Side-chain replacements in a nanobody designed against ketosteroid isomerase

Target, ketosteroid isomerase: MTREEMDELFERHCAAEAANDVDAIMDTLAEDVEHDAVGDPQGTLRDPAAIAQRYRDLFDAISEDKMETVHRYYGEDFFVDESHWYGRATGTFLGIPGGNRPIDFRILHVCEIRDDKISRENVWLDTAAIMQQLTAPA

Starting nanobody (numbered sequentially, not by an antibody scheme): QVQLQESGGGLVQPGGSLRLSCAASGFTFKYAAMSWVRQAPGEGREWVSGIPPYKGFTDYADSVKGRFTIARDNVKNTLYLLMDSLKSDDTAVYYCAKMRNLEPLSDVDATTSWGQGTQVTVSS

All structures and binding effects described here were predicted by computation, and none was measured.

1. The first variant carried Y54->G in CDR2 of the nanobody, where the tyrosine had packed against target A15 and A19. The replacement was predicted to be deleterious, and the starting sequence remained the working design. No reliable binding pose emerged. Glycine offers no side chain for packing and frees the backbone, either of which may have unsettled the loop.

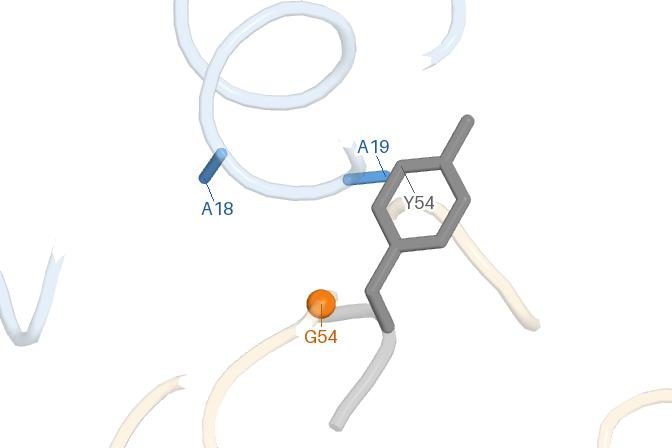
Y54->G near target A18 and A19, with the old binder laid onto the new pose (old side chain gray, new residue orange, target residues blue). Dashes in these pictures mark polar contacts in a single prediction; the text counts only contacts that most of the models share.

2. Y54->A exchanged the same tyrosine, which lay against target A15 and A19, for alanine. Predicted binding was much stronger, and this variant became the working design. A54 packed against target E64 and D65, and the interface shifted around it. Binder Y31 left target R12 to touch A19 and hydrogen-bond to D21, binder F57 reached target K66, and binder P53 lost target A15. A methyl group probably allowed a seating that the bulky ring had prevented, while supplying packing and backbone restraint that glycine lacked.

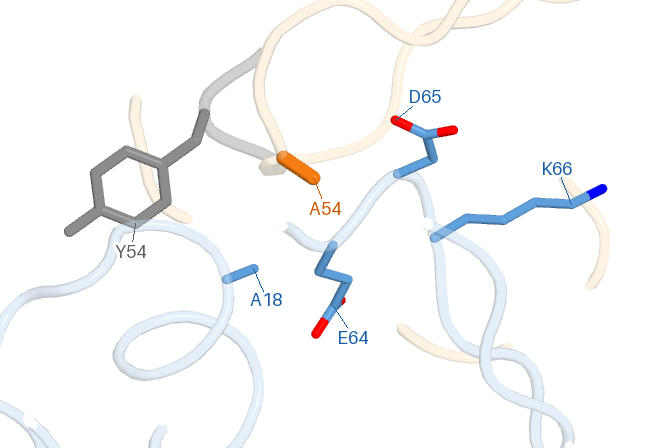
Y54->A near target A18, E64, D65 and K66, with the old binder laid onto the new pose.

3. N101->L replaced a CDR3 asparagine that rested against target E11. It was predicted to be strongly deleterious and was not kept. The variant could not be placed on the target with confidence, perhaps because a larger, nonpolar side chain was a poor neighbor for the glutamate's carboxylate.

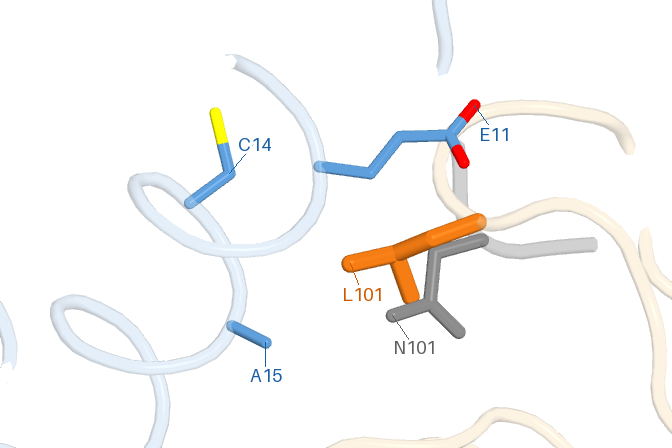
N101->L with target E11, C14 and A15.

4. L102->M altered a CDR3 leucine that packed against target F10, E11, C14 and M67 and formed a backbone-to-backbone hydrogen bond with target T69. The predicted effect was neutral, so the working design kept leucine. Methionine preserved all these contacts, and binder Y31 also touched target A24. A flexible hydrophobic chain of similar volume apparently filled the site about equally well.

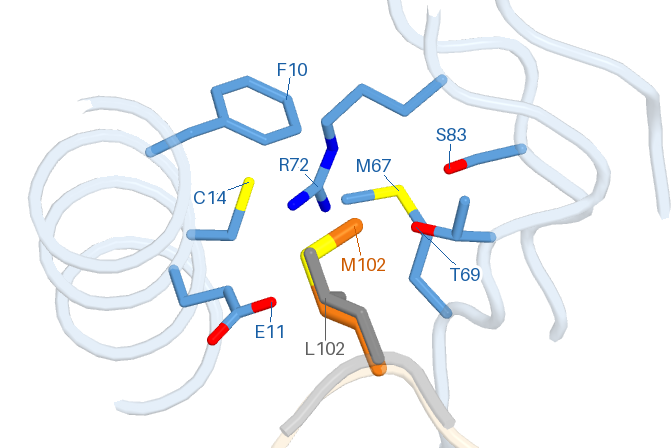
L102->M with target F10, E11, C14, M67 and T69.

5. In R100->H, histidine replaced a CDR3 arginine that formed a salt bridge with target E11. Predicted binding was much weaker, and arginine was retained. The model gave no dependable pose. Histidine is shorter and mostly uncharged at neutral pH, so it probably could not sustain the ion pair.

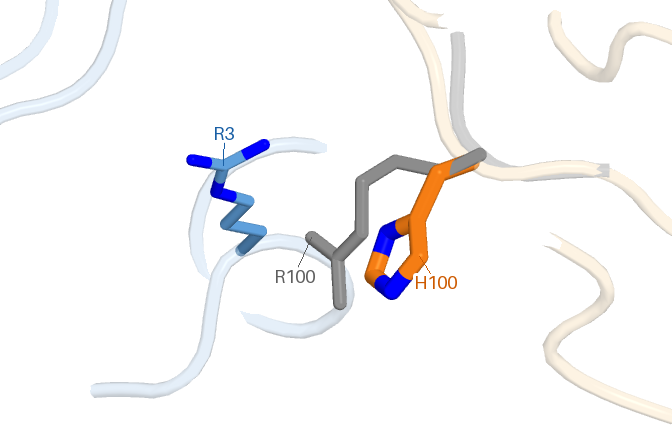
R100->H near target R3, with the old binder laid onto the new pose.

6. P52->Q changed a CDR2 proline that lay against target K66. The replacement was predicted to be beneficial and joined Y54->A in the working design. Glutamine kept the contact with target K66, while binder F57 lost it and binder A54 gained target A19. Removing the proline ring may have let the loop settle differently, although the contacts alone did not explain the gain.

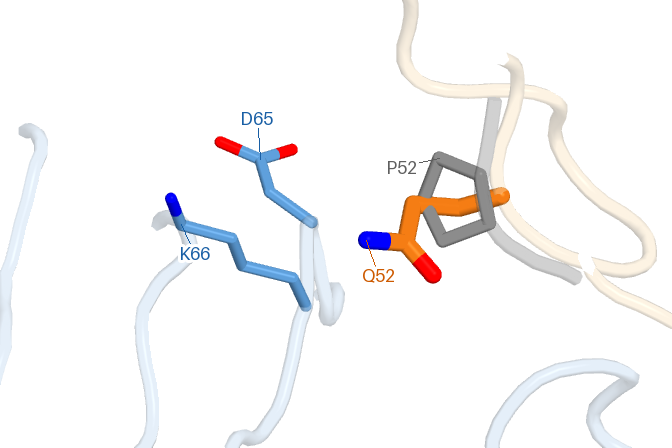
P52->Q with target D65 and K66.

7. Y31->K replaced the CDR1 tyrosine, which now covered target A15, A16, A19 and A24 and hydrogen-bonded to target D21. With much weaker predicted binding, the variant was set aside. Its position on the target was uncertain. Lysine could in principle pair with an aspartate, but its slender, charged chain was probably a poor substitute for a broad ring on this alanine-rich surface.

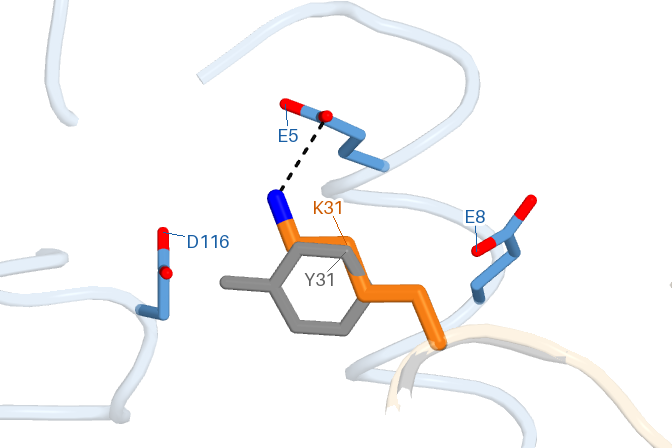
Y31->K near target E5, E8 and D116, with the old binder laid onto the new pose.

8. R100->Y was tested next. In the working design, this arginine formed salt bridges with target D7 and E11, close to the like charge of target R72. The replacement was predicted to be deleterious and was not adopted. Tyrosine only grazed target E11, suggesting that losing the salt bridges outweighed any relief from repulsion.

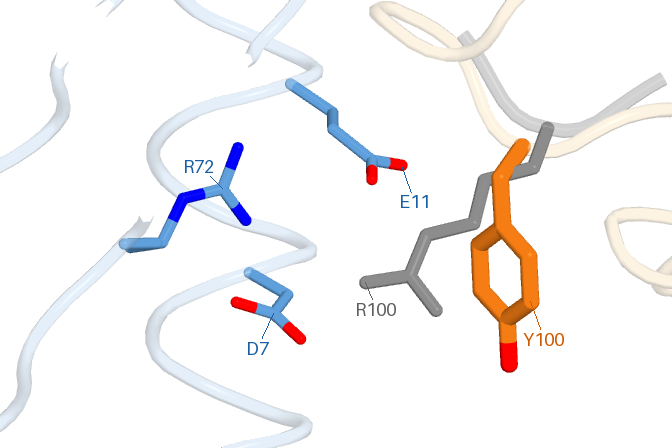
R100->Y with target D7, E11 and R72.

9. N101->S shortened the CDR3 asparagine, by now only in marginal contact with target E11 and A15. Predicted binding was weaker, and asparagine stayed. Serine packed against target E11, but neighboring binder L102 lost its own contact with that residue. The asparagine may therefore have mattered more for positioning the loop than for direct contact.

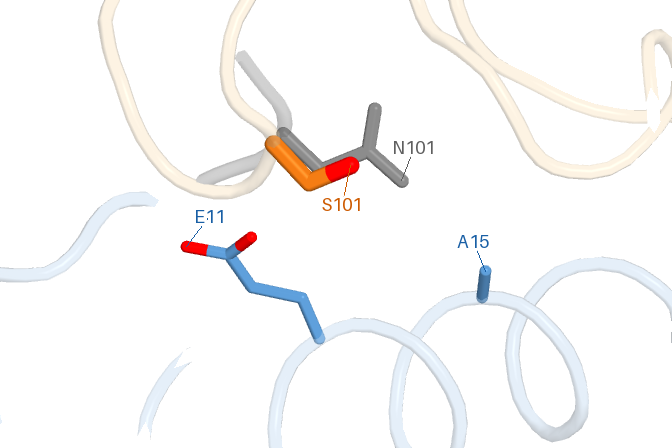
N101->S with target E11 and A15.

10. Y31->E put glutamate in place of the tyrosine that spanned target A15, A16, A19 and A24 and hydrogen-bonded to target D21. The predicted effect was strongly deleterious, leaving the working design unchanged. No trustworthy pose was obtained. Repulsion from target D21 may have contributed, but because lysine had also fared badly, loss of the ring's packing and hydrogen bond was the likelier shared cause.

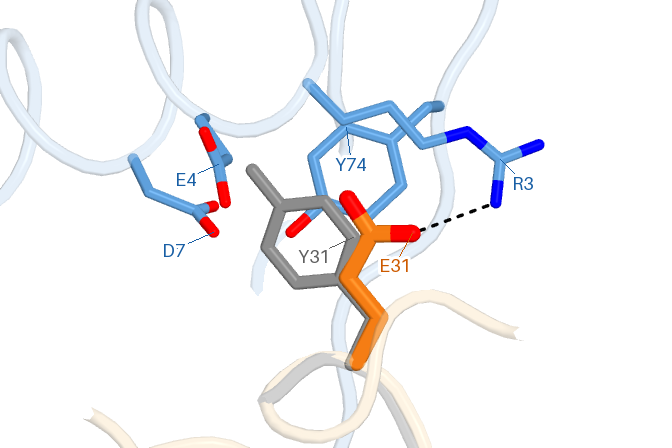
Y31->E near target R3, E4, D7 and Y74, with the old binder laid onto the new pose.

11. P104->A replaced a CDR3 proline that packed against target E68. The variant had much weaker predicted binding and was dropped. Alanine scarcely reached target E68. The proline ring probably both supplied contact surface and held CDR3 in a suitable shape.

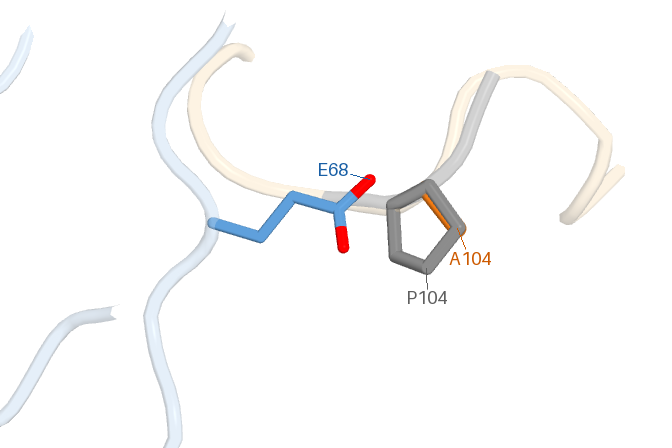
P104->A with target E68.

12. R100->N substituted a short, neutral amide for the arginine that paired with target D7 and E11 near R72. It was predicted to be deleterious, so arginine remained. N100 hydrogen-bonded to target E11, binder N101 gained a hydrogen bond to the backbone of that glutamate, and binder F57 regained target K66. These additions apparently did not make up for the lost salt bridges.

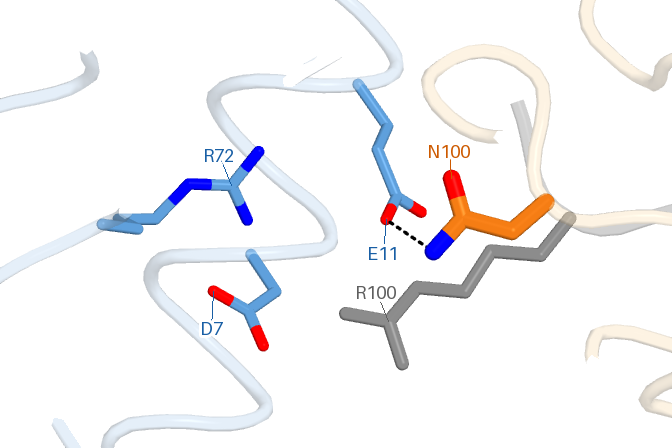
R100->N with target D7, E11 and R72.

13. F57->I changed a CDR2 phenylalanine resting on target D65. Predicted binding weakened, and the replacement was not carried forward. Isoleucine still touched target D65, so the contacts did not account for the difference. A flat ring may simply have fitted this strand surface better than a branched chain.

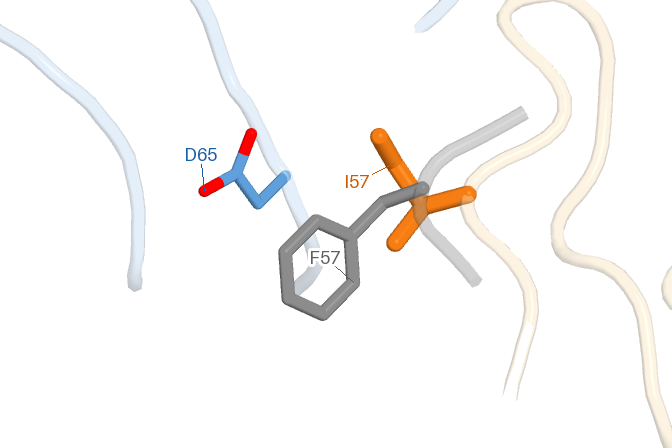
F57->I with target D65.

14. Q52->D placed aspartate where glutamine had packed against target K66. This was predicted to be strongly deleterious, and the working design kept glutamine. The complex could not be modelled with confidence. Although an acid might be expected to pair with the lysine, target E64 and D65 directly precede it and may have repelled the short carboxylate.

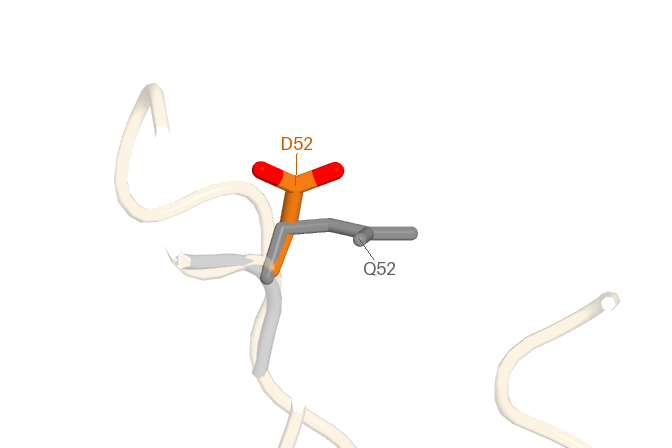
Q52->D, with the old binder laid onto the new pose and no target residue close enough to be drawn.

15. K30->Q replaced a CDR1 lysine that formed a salt bridge with target D21. The replacement was predicted to be neutral, and lysine was left in place. Glutamine made no persistent contact with the target. The salt bridge thus seemed to contribute little, as is common for ion pairs exposed to water.

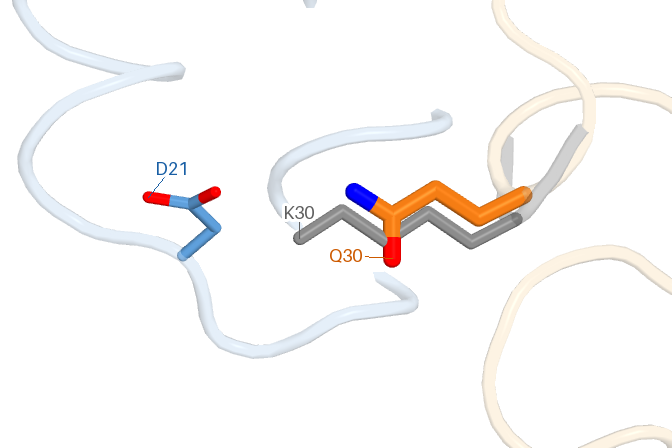
K30->Q with target D21.

16. L102->Y introduced tyrosine where leucine sat among target F10, E11, C14 and M67, its backbone hydrogen-bonded to that of target T69. Binding was predicted to be much weaker, and leucine was retained. No well-defined pose resulted. Since methionine had been tolerated, the site probably could not accommodate a larger, rigid ring with a polar tip.

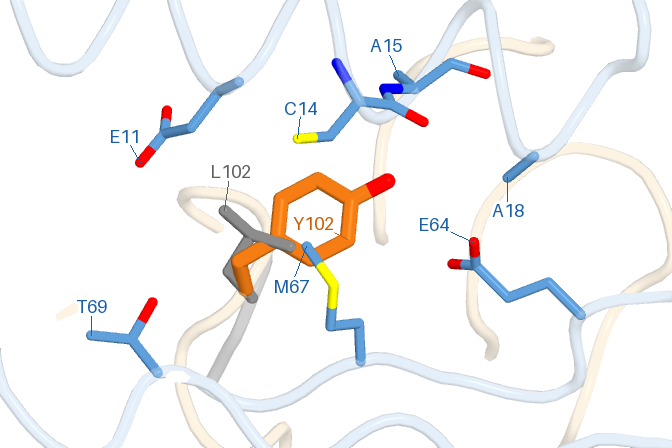
L102->Y with target E11, C14, A15, A18, E64, M67 and T69.

17. P104->N exchanged the proline lying against target E68 for asparagine. The predicted effect was strongly deleterious, and proline stayed. Asparagine only brushed target E68, while binder Y31 lost target A19 and gained R12. Together with the alanine result, this shift in another loop suggested that the proline helped to orient the whole nanobody.

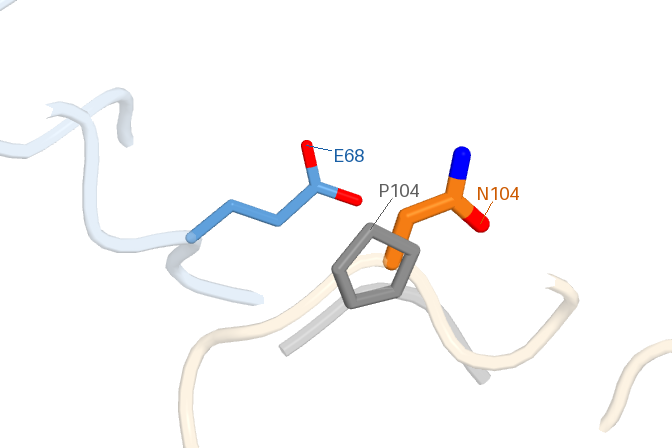
P104->N with target E68.

The best design overall was variant 6, which carried Y54->A and P52->Q. Its predicted binding was much stronger than that of the starting nanobody, and its interface was modelled with moderate confidence.

Final nanobody: QVQLQESGGGLVQPGGSLRLSCAASGFTFKYAAMSWVRQAPGEGREWVSGIQPAKGFTDYADSVKGRFTIARDNVKNTLYLLMDSLKSDDTAVYYCAKMRNLEPLSDVDATTSWGQGTQVTVSS

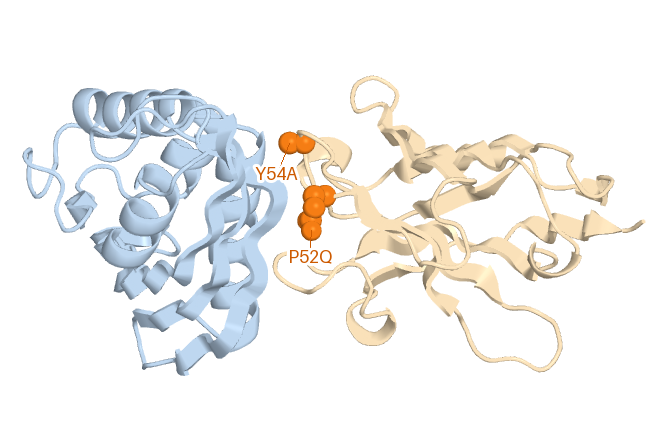
The whole final complex, with the target in pale blue, the nanobody in pale orange and the side chains that differ from the start as orange spheres.

The predictions favored a binder that engaged both helical and strand surfaces of the target, with much of the interface carried by binder positions 31, 100, 102 and 104. At 31, they favored tyrosine, which covered target A15, A16, A19 and A24 and hydrogen-bonded to D21. At 100, they favored arginine, whose long, positive side chain reached target D7 and E11. Position 102 suited a medium-sized hydrophobic residue, leucine or methionine, against target F10, E11, C14 and M67, with its backbone paired to target T69. Position 104 suited proline against target E68.

In the binder's CDR2, the preferred residues were neutral glutamine at 52 beside target K66, small alanine at 54 beside target A19, and aromatic phenylalanine at 57 on target D65. Asparagine was the best residue tried at binder position 101 despite its faint contacts, whereas the charge at 30 appeared dispensable. The predictions argued against a charge of either sign at 31, aspartate at 52, glycine or tyrosine at 54, isoleucine at 57, loss of the positive charge at 100, leucine or serine at 101, a bulky ring at 102, and removal of the proline at 104.